# Minibinder design against thioredoxin domain-containing protein 9

The target is thioredoxin domain-containing protein 9, an animal protein built around a thioredoxin-like fold. Its site combines two helical stretches with a neighbouring strand, offering hydrophobic side chains among charged ones.

Target sequence: MEGNGSIDMFSEVLENQFLQAAKLVENHLDSEIQKLDQIGEDELELLKEKRLAALRKAQQQKQEWLSKGHGEYREIGSERDFFQEVKESEKVVCHFYRDTTFRCKILDRHLAILAKKHLETKFLKLNVEKAPFLCERLRIKVIPTLALLRDGKTQDYIVGFTDLGNTDDFTTETLEWRLGCSDVINYR

Starting binder, 64 residues: SPFNVFVDEGVYELMLKYRDSEEEFFRAVREYLREVMESEEEALEEYRSYRRDFGGKMPRFFEV

Here is the predicted structure of the unmutated complex.
Amino acid sequence: MEGNGSIDMFSEVLENQFLQAAKLVENHLDSEIQKLDQIGEDELELLKEKRLAALRKAQQQKQEWLSKGHGEYREIGSERDFFQEVKESEKVVCHFYRDTTFRCKILDRHLAILAKKHLETKFLKLNVEKAPFLCERLRIKVIPTLALLRDGKTQDYIVGFTDLGNTDDFTTETLEWRLGCSDVINYR
Amino acid sequence: SPFNVFVDEGVYELMLKYRDSEEEFFRAVREYLREVMESEEEALEEYRSYRRDFGGKMPRFFEV
Repeated sequence: MEGNGSIDMFSEVLENQFLQAAKLVENHLDSEIQKLDQIGEDELELLKEKRLAALRKAQQQKQEWLSKGHGEYREIGSERDFFQEVKESEKVVCHFYRDTTFRCKILDRHLAILAKKHLETKFLKLNVEKAPFLCERLRIKVIPTLALLRDGKTQDYIVGFTDLGNTDDFTTETLEWRLGCSDVINYR
Repeated sequence: SPFNVFVDEGVYELMLKYRDSEEEFFRAVREYLREVMESEEEALEEYRSYRRDFGGKMPRFFEV
């Protein structure tokens, strides 16, 4: 096991040169790995920024709708108020109702649920006894009737329950689907 | 039931102003629609629509 002094010296020099070359290769590989990691981190950060901006915009939109009285199903006290209400909002559903008609109370339950779900849409009710002009102009003859409006113009009507399976037992989801057909809610 | 009907506050205000005279109401509506609509043909169609809806059927407004 007696090593050769000259061979041991050459082995040490070659080992040092090999270690230096291995270190240079290792440093290069480490640099390339760090570059790829930085690209991934930059892409992730950009995606996070886009997501936060989208969430902020969505929250601003919700606040605008809430400030216009969206998110609740509410009665307006006169047809005069109707003109401002439909002017202010892109999407409006107005229930023309009568206190003595039980089917109007059925609609009230569903509309109250949908008003909380569809903040993009203003949900109103108006007693037909207080709306002689609108009832003649919109030809509201059957109670209940839902007038469906976009941008201050009538888009469609839901007259009685004919489009809802002609039953008192229609679901909130059936009414939601029917409103979506007329583009007065954001329907999936 | 009518589609694409613009719910016009101007016509409503004219009805309140001229609630005691159907003739004055329709005269005012005719002039108003000429001012606010893009074409004479559209204004005339809309005017005729109001006459069909309200002619002989003017609502009474009892509140102040």

The binder's N-terminal loop begins against the target strand around Thr154, helix 1 lies over target Phe83 and Phe133, and helix 3 faces target Glu136, Arg137 and Arg139. Each candidate mutates the incumbent, the best design so far, and is compared with it. All structures and outcomes come from computational prediction, with nothing measured.

## 1. p.Asn4Lys/p.Ser49Ala/p.Lys57Ala

This candidate is far less likely to bind, by the model, and has no reliable pose. In the starting binder, Asn4 pairs its backbone with target Thr154, Ser49 hydrogen-bonds to target Arg137, and Lys57 grazes target Glu136. Alanine cannot supply Ser49's hydroxyl, but no single mutation can be blamed.

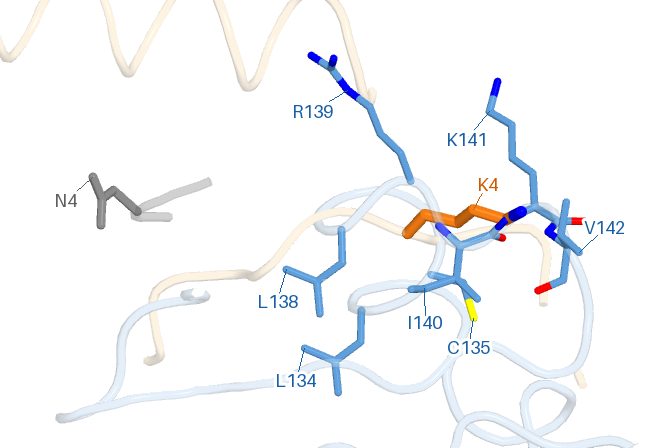
Binder p.Asn4Lys overlaid on the earlier pose near target Leu138 and Arg139, with the old side chain gray, the new one orange and target residues blue. Only one of the repeated predictions is pictured each time, with dashes for its possible hydrogen bonds; the text counts only contacts that most of the models share.

## 2. p.Lys57Arg

The mutation is predicted to boost binding. Where the binder's loop lysine only brushed target Glu136, arginine forms a salt bridge, probably because its broad guanidinium group meets the carboxylate more easily. Binder Phe3 also gains contact with target Tyr157. This candidate becomes the incumbent.

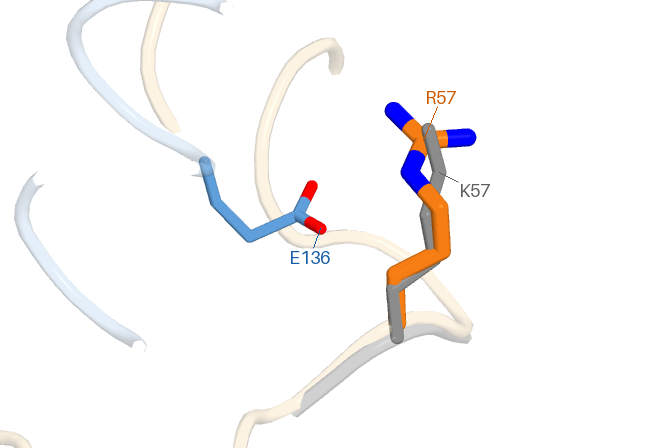
Binder p.Lys57Arg with target Glu136.

## 3. p.Val5Ile

By the model, this candidate is less likely to bind. In helix 1, isoleucine keeps valine's contact with target Leu138 and backbone bonds to Thr154, and adds packing against Arg137 and Thr154. However, binder Ser1 loses its hydrogen bond to the target Arg139 backbone, suggesting that the extra bulk disturbs the N-terminus in this pose.

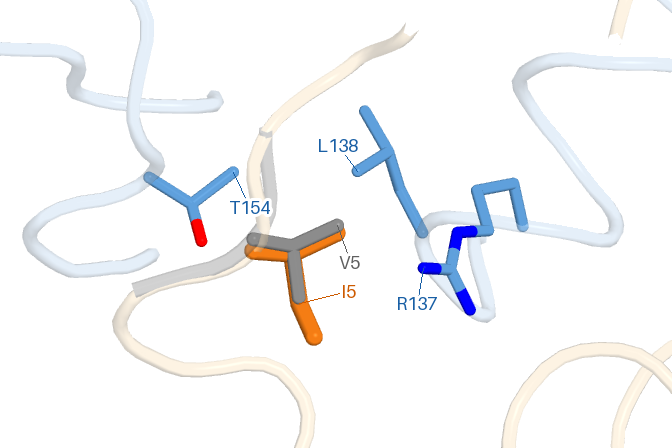
Binder p.Val5Ile with target Arg137, Leu138 and Thr154.

## 4. p.Pro2Ile

This change is predicted to diminish binding. The binder's loop proline rests on target Leu138 and Arg139; isoleucine keeps the backbone bonds to target Thr154 and Tyr157 but leaves Leu138. Binder Ser1 again loses its bond to Arg139. Proline's rigid ring may help position this loop.

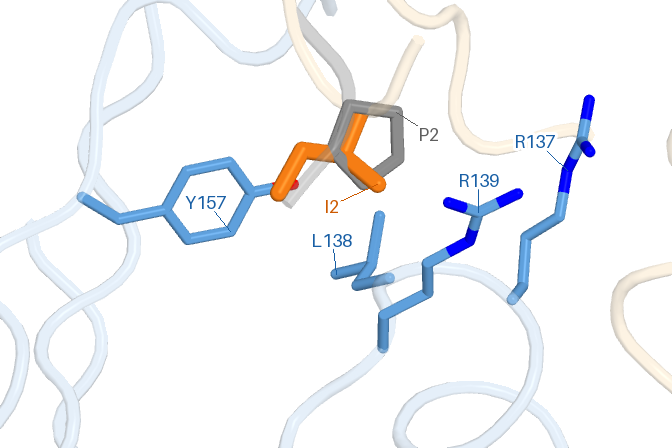
Binder p.Pro2Ile with target Leu138, Arg139 and Tyr157.

## 5. p.Pro2Ile/p.Val5Ile/p.Phe54Leu

Together, these mutations are predicted to diminish binding. Binder Ile2 trades target Leu138 for Tyr157, Ile5 adds target Arg137, and Leu54 in helix 3 loses Arg137. Binder Glu9 gains a salt bridge to target Arg80, but this apparently cannot offset losses that include Ser1's bond to target Arg139 and Val11's contact with target Phe133.

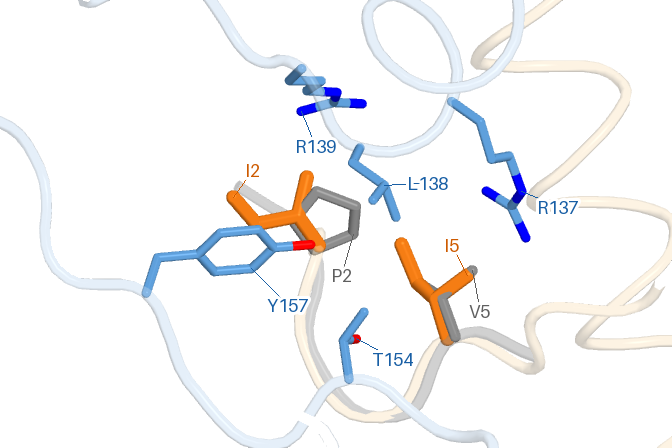
Binder p.Pro2Ile/p.Val5Ile with target Arg137, Leu138, Arg139, Thr154 and Tyr157.

## 6. p.Phe54Leu

Alone, this mutation makes the design far less likely to bind, by the model. Leucine touches the same target residues as phenylalanine, Phe133, Glu136 and Arg137, so the contacts do not explain the drop. A flat aromatic ring may cover this patch better. The milder loss in candidate 5 suggests that these effects do not simply add.

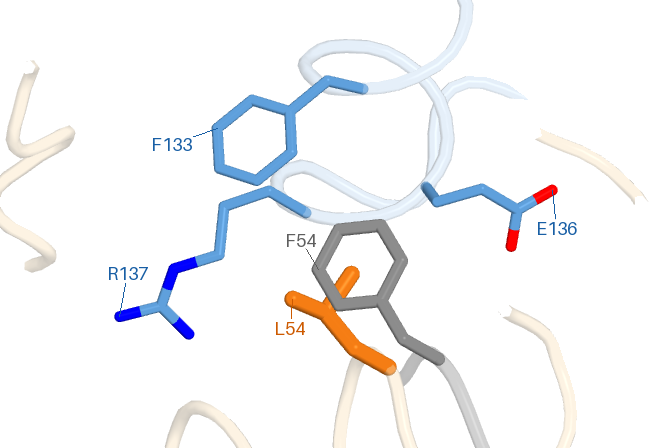
Binder p.Phe54Leu with target Phe133, Glu136 and Arg137.

## 7. p.Pro59Asn

A large drop in binding is predicted. Binder Pro59, in helix 4, sits against target Pro132, whereas asparagine finds no lasting contact. Losing this nonpolar, rigid ring seems to outweigh new contacts from binder Tyr50 to target Arg137 and binder Phe61 to target Glu136.

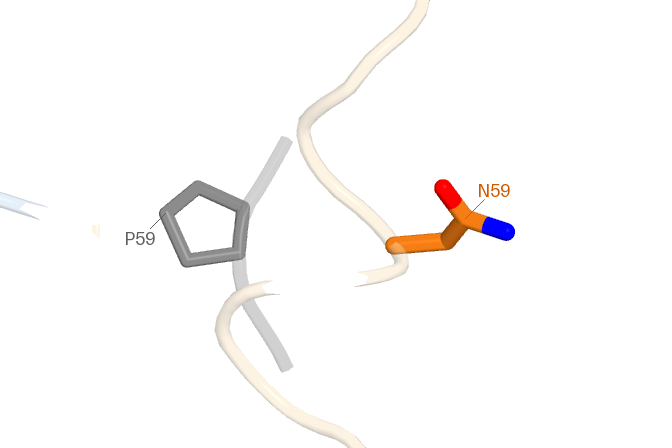
Binder p.Pro59Asn with the old binder overlaid on the new pose and no target residue near enough to draw.

## 8. p.Glu46Gln

The candidate is less likely to bind, by the model. This helix 3 position exchanges its salt bridge with target Arg137 for a hydrogen bond. The side chains are similar in size, so the lost charge is the probable cause. Binder Arg57 also comes near target Arg139, a potentially repulsive pairing.

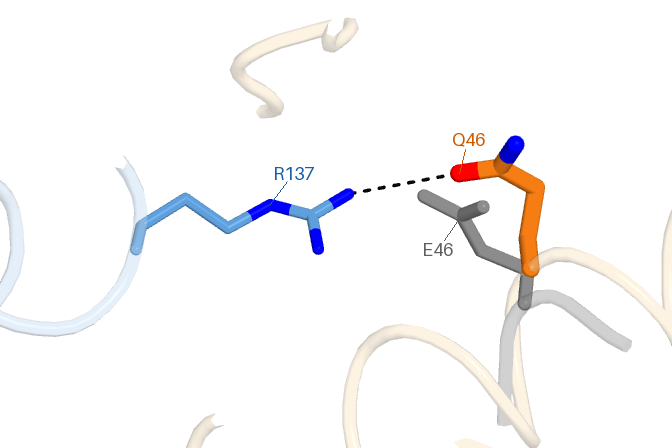
Binder p.Glu46Gln with target Arg137.

## 9. p.Phe6Gln/p.Tyr12Gln/p.Asp53Phe

These mutations are predicted to diminish binding sharply, leaving the placement uncertain. In the incumbent, Phe6 lies against target Lys153, Tyr12 covers target Glu79, Arg80, Phe83 and Phe133, and Asp53 forms salt bridges with target Arg137 and Arg139. Aromatic surface and complementary charge disappear together, so their shares are unknown.

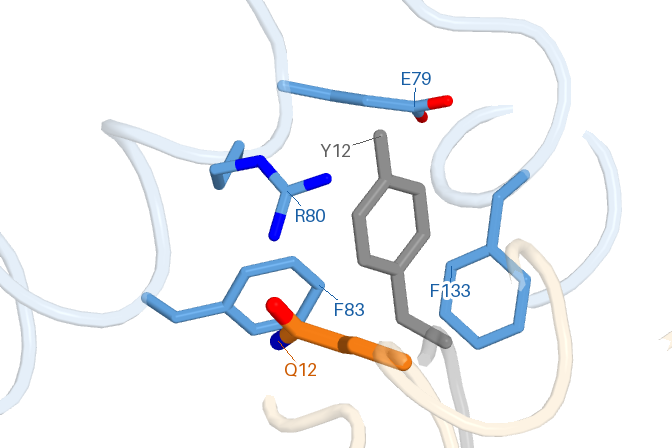
Binder p.Tyr12Gln overlaid on the earlier pose with target Glu79, Arg80, Phe83 and Phe133.

## 10. p.Ser1Met/p.Ser49Trp/p.Pro59Leu

The model rates this candidate far less likely to bind and cannot settle on a pose. Binder Ser1 had hydrogen-bonded to the target backbone at Leu138 and Arg139, Ser49 to target Arg137, and Pro59 had touched target Pro132. Each replacement is larger, and any could crowd the interface.

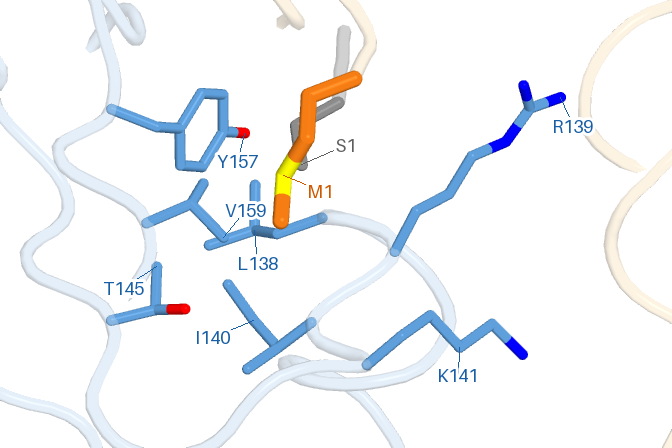
Binder p.Ser1Met near target Leu138, Arg139 and Tyr157.

## 11. p.Asn4Thr/p.Val11Phe/p.Leu16Tyr

Predicted binding falls steeply, and no dependable complex emerges. The incumbent's Asn4 pairs with the target Thr154 backbone, Val11 meets target Phe133, and Leu16 skims target Arg80. The new aromatics may overfill the face of helix 1, though the mutations are not tested separately.

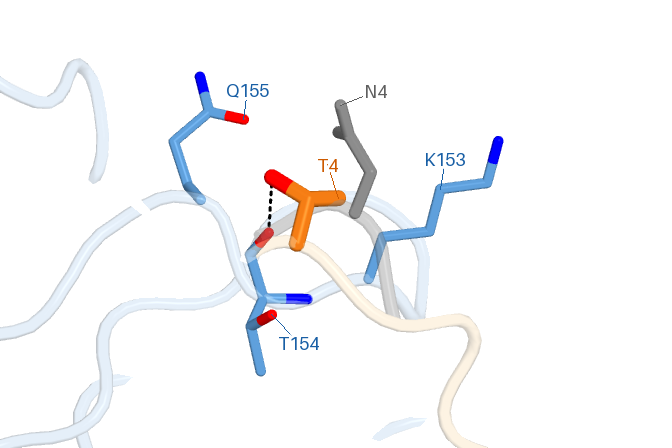
Binder p.Asn4Thr with target Lys153, Thr154 and Gln155.

## 12. p.Tyr50Phe

This mutation is predicted to diminish binding greatly, with no trustworthy pose. Binder Tyr50, in helix 3, leans on target Arg137, and phenylalanine removes only its hydroxyl. The incumbent's contacts do not explain so large an effect; the hydroxyl might support the binder's fold or the arginine's polar surroundings.

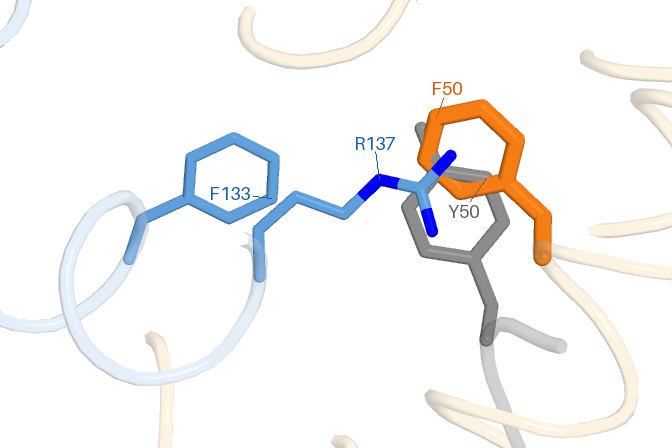
Binder p.Tyr50Phe with target Phe133 and Arg137.

## 13. p.Pro2Ala/p.Val5Phe/p.Phe54Ile

By the model, binding becomes far less likely, and the binder's position is unresolved. The incumbent's Pro2 and Val5 both touch target Leu138, while Phe54 spans target Phe133, Glu136 and Arg137. Other substitutions at each position have already fared poorly alone, so all could contribute.

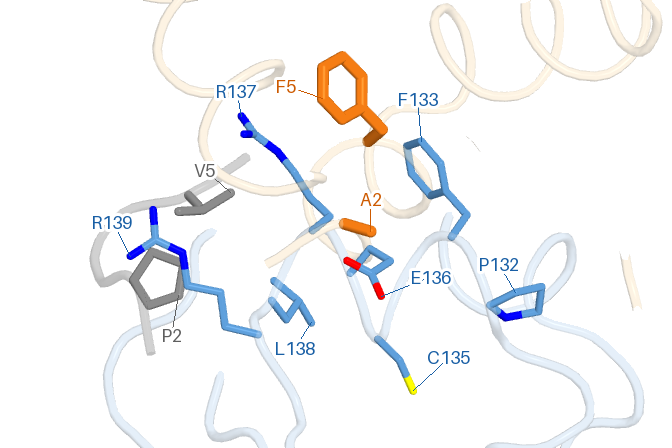
Binder p.Pro2Ala/p.Val5Phe overlaid on the earlier pose near target Arg137, Leu138 and Arg139.

## 14. p.Val5Ile/p.Asp8Glu/p.Arg60Lys

This combination is predicted to boost binding, and the pose shifts. Binder Ile5 moves from target Leu138 to Phe82, Phe83 and Val86, its backbone now pairing with target Gly152 instead of Thr154. In helix 1, Asp8 only grazed target Phe83 and Phe133, whereas the longer Glu8 forms a salt bridge with target Arg137. Binder Lys60, like the arginine before it, scarcely reaches target Pro132.

Binder Phe3 now packs against target Phe82, Leu134 and Arg137, while Ser1 and Pro2 give up contacts. Better hydrophobic burial and the added charge pair plausibly explain the gain. Since p.Val5Ile alone fared worse, the credit belongs to the combination, which becomes the incumbent.

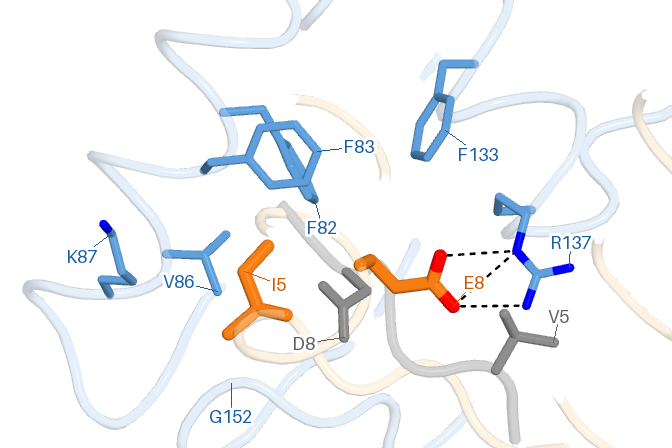
Binder p.Val5Ile/p.Asp8Glu with the old binder overlaid on the new pose, near target Phe82, Phe83, Val86, Arg137 and Gly152.

## 15. p.Leu16Phe/p.Asp53Glu/p.Phe54Ile

The candidate is much less likely to bind, by the model. Binder Phe16 gains packing on target Arg80, and Glu53 keeps the salt bridges to target Arg137 and Arg139. Ile54, however, loses target Phe133 and Arg137 and hardly reaches Glu136, while binder Val11 also leaves Phe133. Candidate 6 makes position 54 the leading suspect, though it is not isolated here.

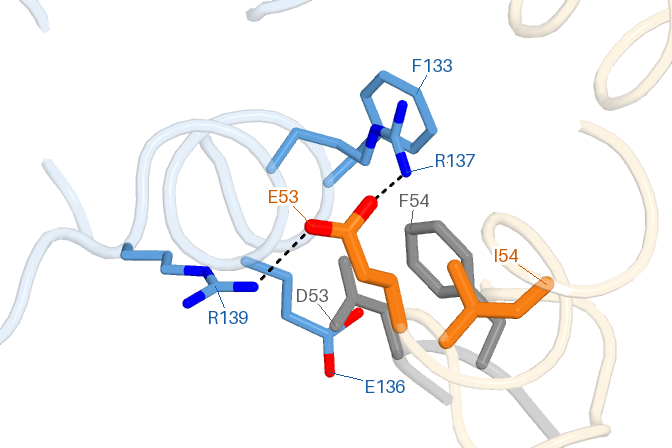
Binder p.Asp53Glu/p.Phe54Ile with target Phe133, Glu136, Arg137 and Arg139.

## 16. p.Tyr12Val

Binding is predicted to diminish sharply. Valine still touches target Phe83 and Phe133 but falls short of Glu79. Binder Val11 loses target Phe133, and binder Glu13 loses its salt bridge to target Arg80. Despite new contacts elsewhere, the smaller side chain seems unable to seat helix 1 as tyrosine does.

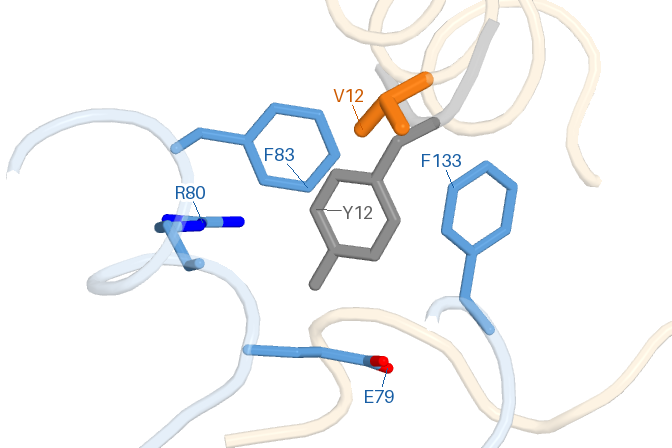
Binder p.Tyr12Val with target Glu79, Arg80, Phe83 and Phe133.

## 17. p.Glu9Ser

Predicted binding is essentially unchanged. This helix 1 position keeps its contact with target Phe83, while its salt bridge with target Lys87 becomes a hydrogen bond. That charge pair appears dispensable, and the incumbent retains Glu9.

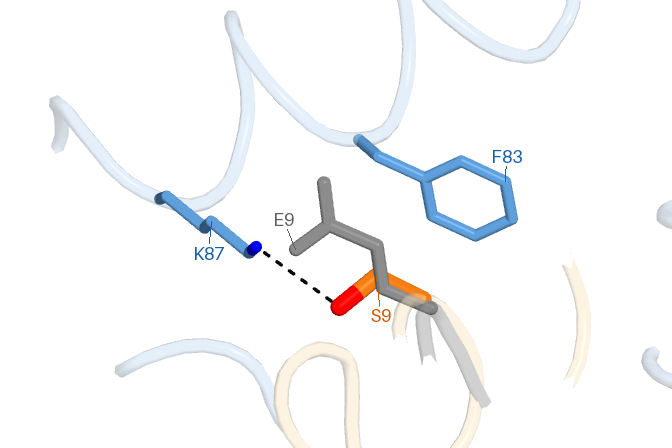
Binder p.Glu9Ser with target Phe83 and Lys87.

## The resulting design and what the target wants

The best design is candidate 14, carrying p.Val5Ile/p.Asp8Glu/p.Lys57Arg/p.Arg60Lys. By the model, it is far more likely to bind than the starting binder, and its interface is predicted with confidence.

Final sequence: SPFNIFVEEGVYELMLKYRDSEEEFFRAVREYLREVMESEEEALEEYRSYRRDFGGRMPKFFEV

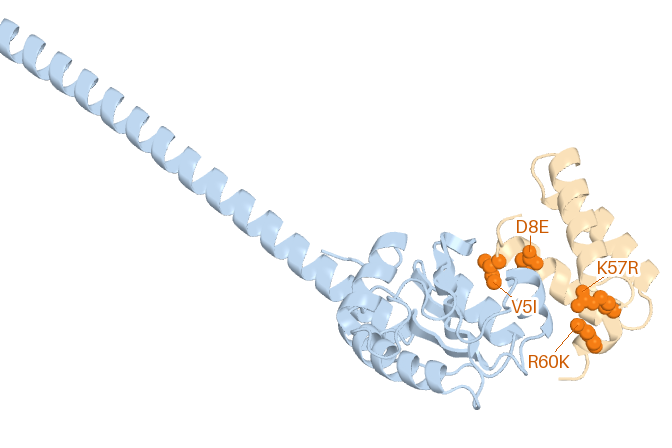
The final complex, with the target pale blue, the binder pale orange and side chains that differ from the start as orange spheres.

The predictions favor hydrophobic binder residues at positions 3 and 5, covering target Phe82, Phe83, Val86, Leu134 and Leu138, with backbone bonds to target Thr154 and Gly152. Isoleucine at position 5 is favored only alongside Glu8 and Lys60, in the shifted pose. Around target Phe133, the preference is for large aromatics, binder Tyr12 and Phe54.

Target Arg137 is the polar centre, met in the model by binder Glu8, Glu46, Asp53, Ser49 and Tyr50. Single mutations support keeping the charge at binder position 46 and the hydroxyl at 50, and placing arginine at 57 opposite target Glu136. Binder position 9 tolerates serine.

The predictions argue against shrinking Tyr12 or Phe54, neutralizing Glu46 and, at least in the earlier pose, replacing the binder's prolines at 2 and 59.